The target, an aspartyl/asparaginyl/proline hydroxylase domain-containing protein: SAISTYGEAFSVMQPGTHVWPHTGPTNCRLRMHLGLVIPAPGCRIRCTDQTREWEEGKVLIFDDSFEHEVWQEADSYRLIFIVDVWHPELSQYQRQTLSPI

The starting binder, a nanobody: EVQLVESGGGLVQPGGSLRLSCAASGFTVSDSYNSWVRQAPGKGLEWIGRISDDGDLLYNPSLKSLVTISRDNSKNTLYLQMNSLRAEDTATYYCAKLDVTEGGGEFIFRPAYWGQGTTVTVSS

The two are predicted to dock like this:
């Protein structure tokens, strides 16, 4: 059988993009973002009342069931690697290691 | 049925070069977005790069000087050329067919189908 991976994706966001406030699916899951190409400053994400900029080589973790909003105000593309984990067993593990945004 | 079969892995000395192949069936590589990904022993997945349906390339910046992605549409095959290999490049290398989603100025590329991988060992 083919190997299938949970929630792994690559996201390219163009300059000038604003993703309006939204929420992800209602199931409990965590979204991890690894910065691959992060022009700075201007590439940031807000989750509830906390805002962070991505950084190249660094991971941000957030619960996408809470309201979040994204800005790309830099001059060139932003590239991140995304891992979503929504397996029930991993959810318990993730709650023990959650990083606030 | 979509299938991807990687080949060309093996033992190579540091500083050496190797070309990996990914034979595709069940879809046409020139109508698809495809990616190379690797996994070193005991490590997570590391994205190498992707080639679009139009042939546009996007690379992981940390690997860009090491690798070149290409394809041969007449053979329905993708290639990964690797040069100046180091021990840290030891990994299983996978090719993938990507699903692409667009929205709000964002492009999301999800690996939907994977090959079984080919192992590259860089060792003296």

The site centres on the target strand from E8 to M13. The nanobody's CDR3 loop runs alongside it, making backbone hydrogen bonds to target F10, V12 and Q14, while binder E106 forms a salt bridge with target R78. Nearby, framework residue W47 rests against a hydrophobic patch formed by target F10, L36 and L79.

Residues are numbered sequentially along each chain, without an antibody numbering scheme. All structures and outcomes here are computed, and none has been measured in the lab.

## I108T and R110H

What happens when CDR3 takes I108T and R110H together?

Result: Predicted affinity is much lower. In the starting design, I108 lies against target S11, and R110 against target A9. The variant cannot be placed reliably on the target, and the loss cannot be assigned to either mutation alone.

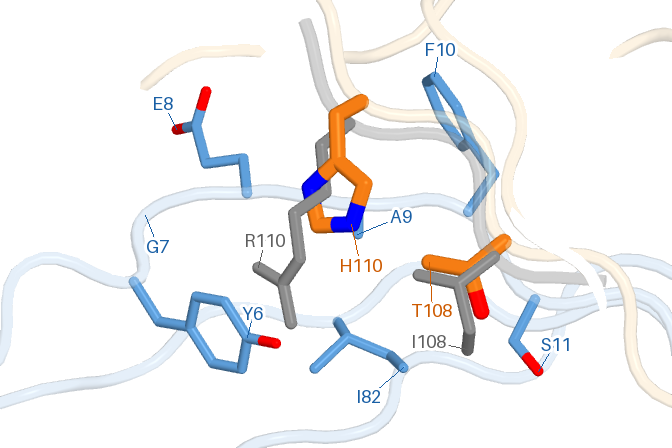
I108T and R110H near target A9, F10 and S11, with old side chains in gray, new ones in orange and target residues in blue. In every panel, a dashed line is a polar contact in that particular model; the text goes by what most predictions agree on, which may be fewer bonds.

## S52D and R110T

How does S52D in CDR2 fare alongside R110T?

Result: The pair is expected to reduce affinity. S52 has no consistent contact with the target. Threonine at 110 removes a positive charge close to target R31, which might ease repulsion, but the variant's binding position is uncertain and the two effects cannot be separated.

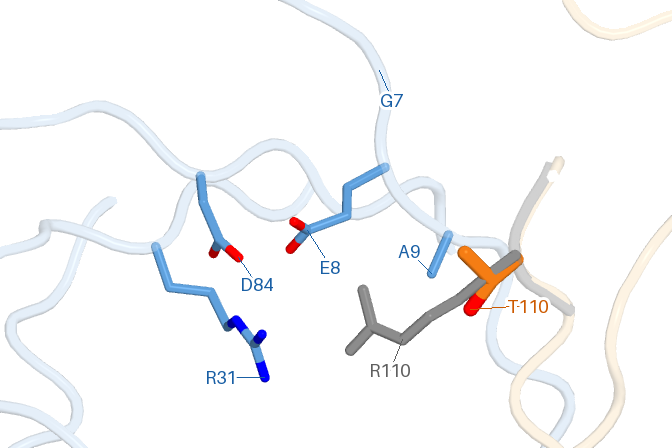
R110T with target E8, A9 and R31.

## I108L

Does I108L, a swap between isomers, make a difference?

Result: It is predicted to diminish binding. Isoleucine touches target S11, whereas the leucine variant has no dependable placement. Side chains that branch next to the backbone, as isoleucine does, favor extended strands, so leucine may support this stretch of CDR3 less well.

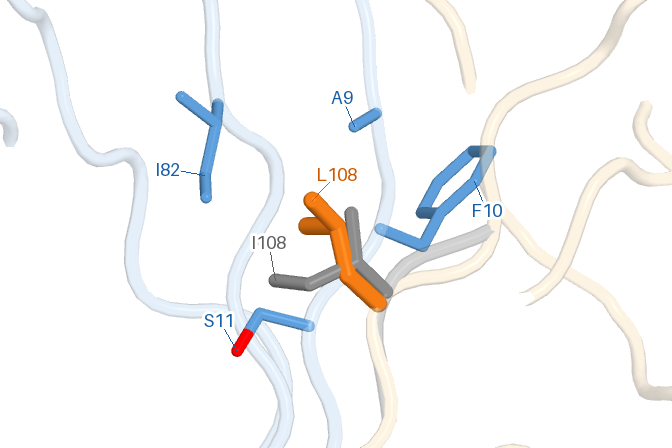
I108L beside target A9, F10 and S11.

## Y59R

What does Y59R do in CDR2?

Result: Predicted affinity is lower. Y59 only grazes target L79, and the arginine variant's position is unclear, so the contacts do not explain the drop.

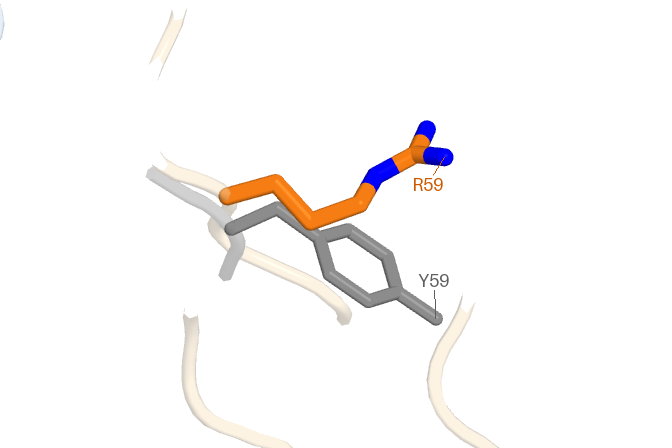
Y59R, with no target residue close enough to be drawn.

## F107N

What if F107N replaces an aromatic ring in CDR3 with a small amide?

Result: The mutation is expected to enhance affinity, making this the best design so far. Both residues form a backbone hydrogen bond with target V12, while neighbouring binder I108 loses its packing against target S11. No new contact accounts for the gain. A polar side chain may simply suit a position that engages the target through its backbone.

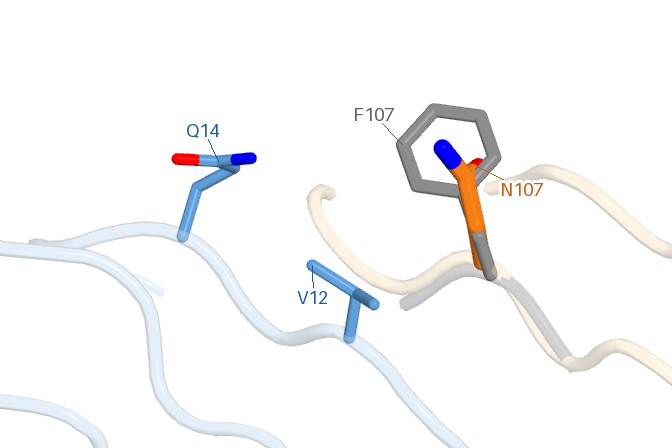
F107N near target V12 and Q14.

## F109K

With N107 carried forward, what is the effect of F109K?

Result: It is predicted to diminish binding sharply. F109 hydrogen-bonds to the backbone of target F10 and sets its ring against target F10 and V12. With lysine, no reliable complex emerges, plausibly because a flexible, charged side chain is a poor match for that hydrophobic surface.

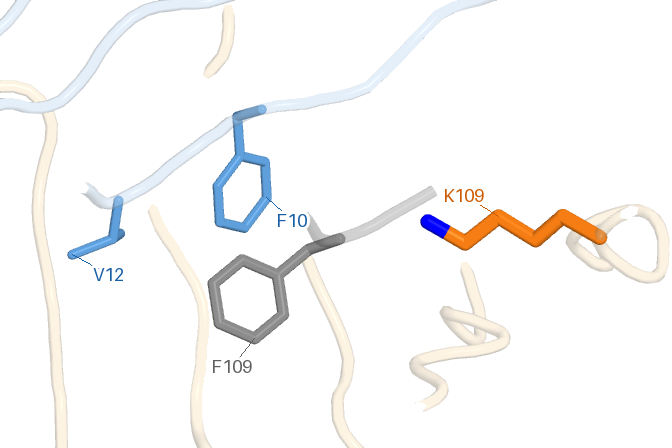
F109K, laid onto the earlier design's pose, with target F10 and V12.

## P111F

How does the binder respond to P111F, further along CDR3?

Result: Predicted affinity is higher, and F111 joins N107 in the best design so far. Proline only brushes target E8 and A9. Phenylalanine nestles against target E8, A9, F10 and F81, and adds a backbone hydrogen bond to E8. Proline lacks a backbone NH, so the swap probably helps both by extending the strand pairing and by covering more hydrophobic surface.

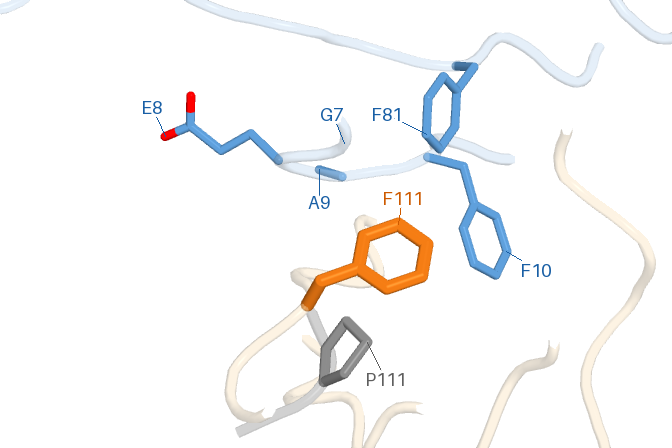
P111F among target E8, A9, F10 and F81.

## R110G

What follows when R110G removes the neighbouring side chain?

Result: This is expected to reduce affinity greatly. Arginine touches target A9, though it sits near the like-charged target R31. The glycine variant has no clear binding position. Lost packing and a floppier backbone may outweigh any relief from repulsion.

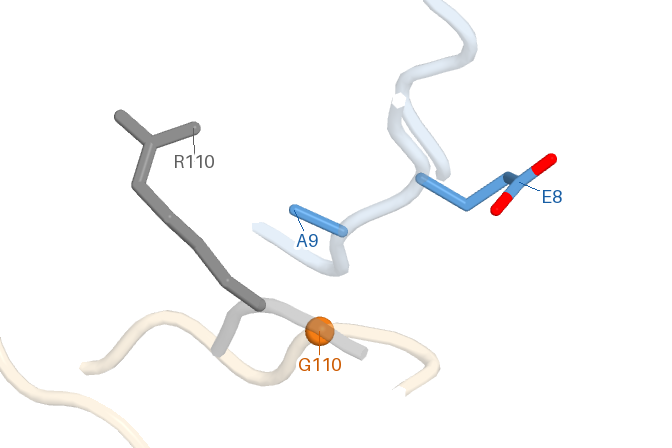
R110G beside target E8 and A9.

## R110H

And what about R110H on its own?

Result: Predicted affinity is about the same, so R110 stays. Histidine keeps the contact with target A9 and avoids the like-charge pairing with target R31, while binder L45 loses contact with target F81. Having a side chain against A9 seems to matter more than its charge. This also casts suspicion on I108T in the earlier pair, although the surrounding design has since changed.

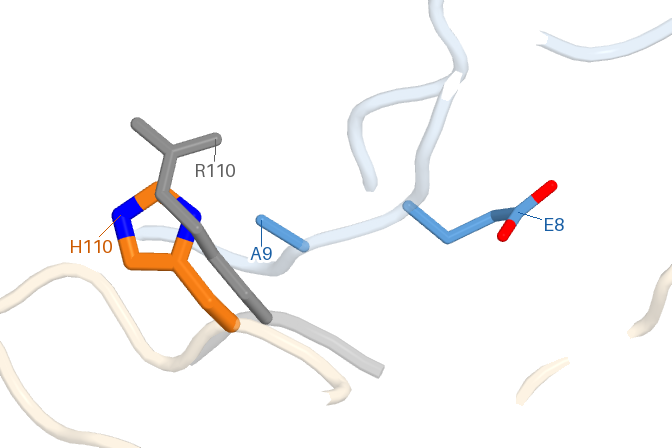
R110H beside target E8 and A9.

## G105L

What happens when G105L adds a side chain in CDR3?

Result: Predicted affinity falls steeply. G105 uses its backbone to hydrogen-bond with target Q14 and T17, and the leucine variant cannot be positioned with confidence. Glycine may allow a bend or close approach that is harder for leucine.

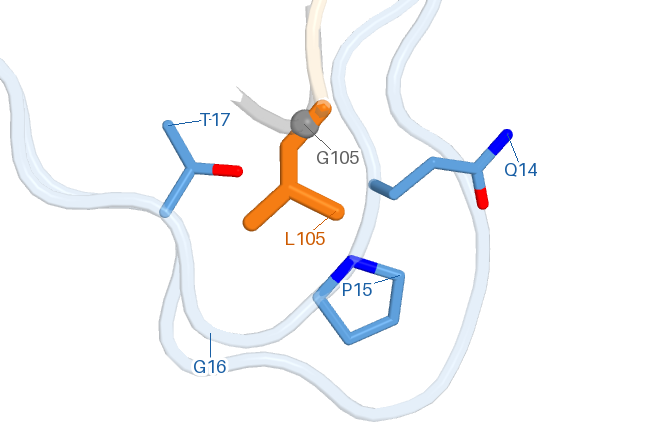
G105L near target Q14, P15, G16 and T17.

## F109L

How does F109L, which keeps the position hydrophobic, compare?

Result: It is predicted to diminish binding severely. The ring that lies against target F10 and V12 is gone, and the complex becomes uncertain. Together with F109K, this suggests that the site needs phenylalanine's size or flat shape as well as its hydrophobicity.

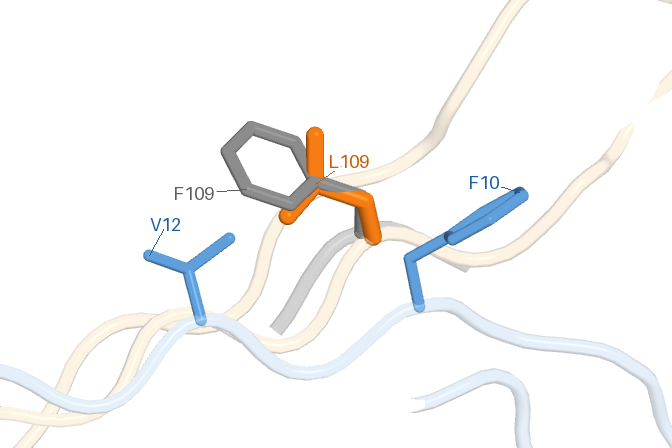
F109L with target F10 and V12.

## R50W

What does R50W do at the hydrophobic patch?

Result: The mutation is expected to reduce affinity. Arginine touches target F10, and tryptophan reaches target V12 and L79 too. Binder I108 also regains its packing against target S11. However, binder W47 loses target F81, and binder F111 loses both its backbone bond to target E8 and its contact with target A9. The bulky ring appears to gain local contacts by unsettling others.

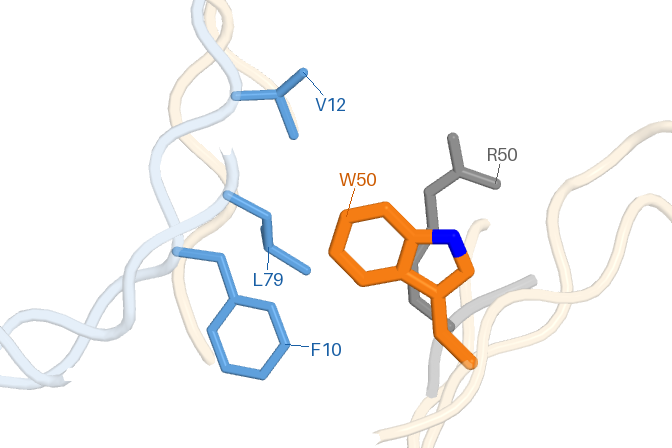
R50W with target F10, V12 and L79.

## I108V

Does shortening the side chain with I108V matter?

Result: Predicted affinity is essentially unchanged, and I108 is kept. Both residues only skim target A9, F10 and S11. Valine retains the branching that leucine lacks, which may explain why it is tolerated. Threonine shares that branching, but it is polar and appears only in a pair.

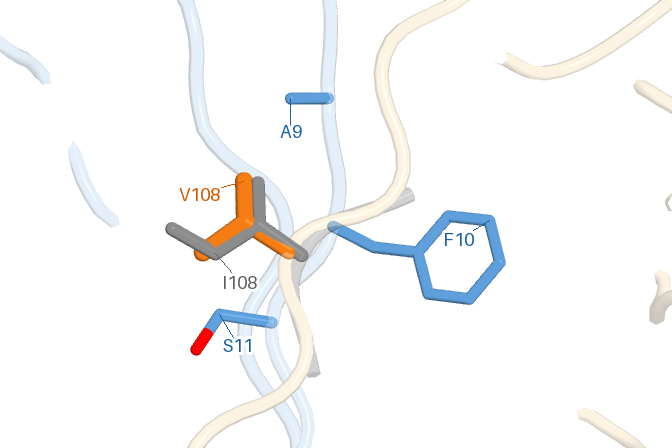
I108V beside target A9, F10 and S11.

## N34M and D99E

What comes of combining N34M in CDR1 with D99E in CDR3?

Result: The pair is predicted to boost binding, and both mutations enter the best design so far. Neither position makes a lasting target contact before or after, though binder R110 no longer sits close to target R31. An indirect effect on the shape of CDR3 is possible, but neither mutation can be credited alone.

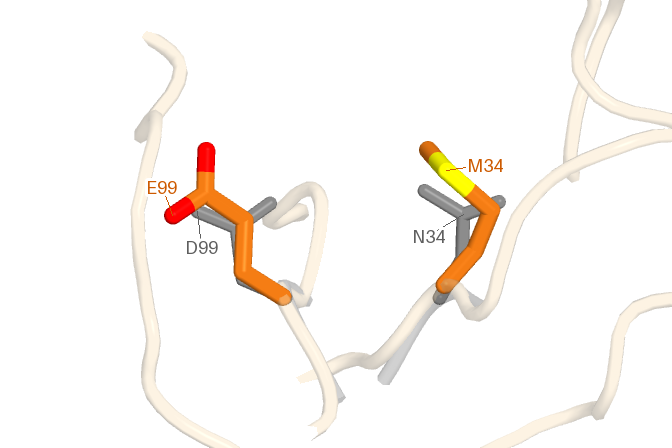
N34M and D99E, with no target residue close enough to be drawn.

## R50A and G105Y

How do R50A and G105Y behave together?

Result: Predicted affinity is lower. Alanine at 50 still touches target F10. Tyrosine at 105 keeps the backbone bond to target Q14, but trades the hydrogen bond with target T17 for packing against it. A large residue can therefore fit at 105, and the cost could come from the lost bond, the smaller side chain at 50, or both.

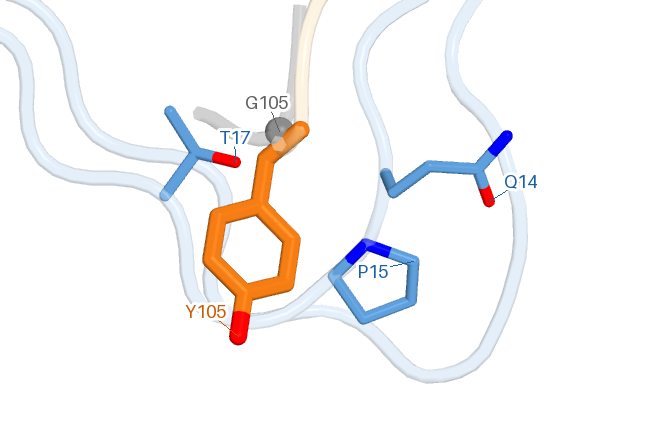
G105Y near target Q14, P15 and T17.

## G105I and E106V

What if G105I and E106V place hydrophobic side chains next to each other?

Result: They are expected to reduce affinity substantially. G105 hydrogen-bonds with target Q14 and T17, while E106 hydrogen-bonds to target S11, touches target M13 and pairs with target R78. The variant has no trustworthy placement. Valine cannot supply glutamate's polar interactions, but losing glycine may contribute too.

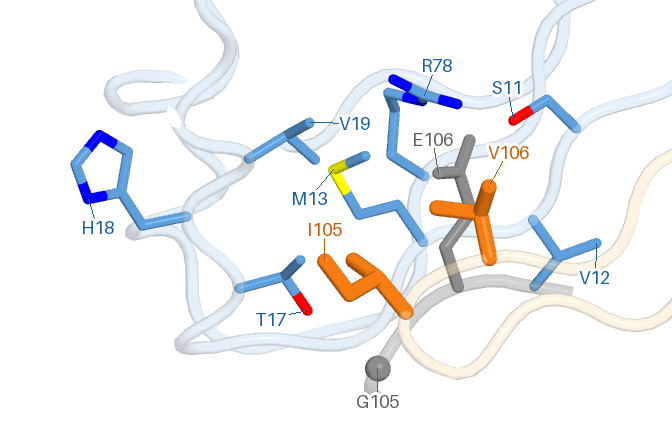
G105I and E106V with target S11, M13, T17 and R78.

## The resulting design

The best design overall carries N34M, D99E, F107N and P111F: EVQLVESGGGLVQPGGSLRLSCAASGFTVSDSYMSWVRQAPGKGLEWIGRISDDGDLLYNPSLKSLVTISRDNSKNTLYLQMNSLRAEDTATYYCAKLEVTEGGGENIFRFAYWGQGTTVTVSS

Its predicted affinity is much higher than that of the starting nanobody, and its interface is modelled with moderate confidence.

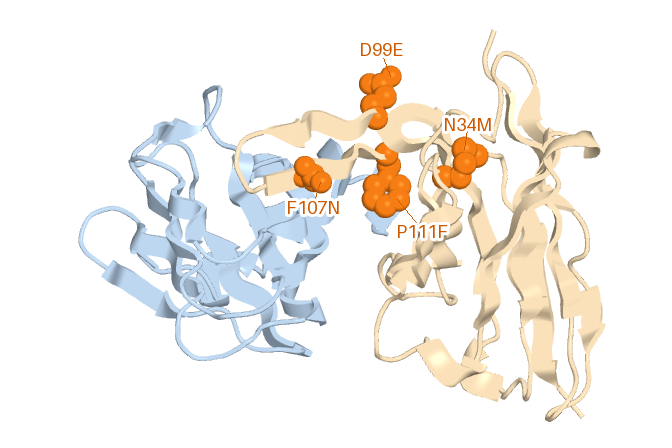
The whole final complex, with the target in pale blue, the binder in pale orange and side chains that differ from the start as orange spheres.

## What this target wants

The predictions favor a CDR3 that pairs backbone to backbone with the target, with binder positions 105, 107, 109 and 111 meeting target Q14, V12, F10 and E8. They favor glycine at 105, asparagine over phenylalanine at 107, and phenylalanine at both 109 and 111 to cover the surface around target F10. Binder E106 complements target R78, although its contribution is never isolated.

Binder W47, R50, L58 and P61 cover the adjoining surface, including target F10, L36, V37, Y77 and L79. There is some freedom at binder 108 (isoleucine or valine) and 110 (arginine or histidine), and M34 with E99 is favored as a pair.

The predictions argue against leucine at 105 or 108, lysine or leucine at 109, glycine at 110 and arginine at 59. They also disfavor tryptophan at 50, where extra contacts come with a loss of backbone pairing.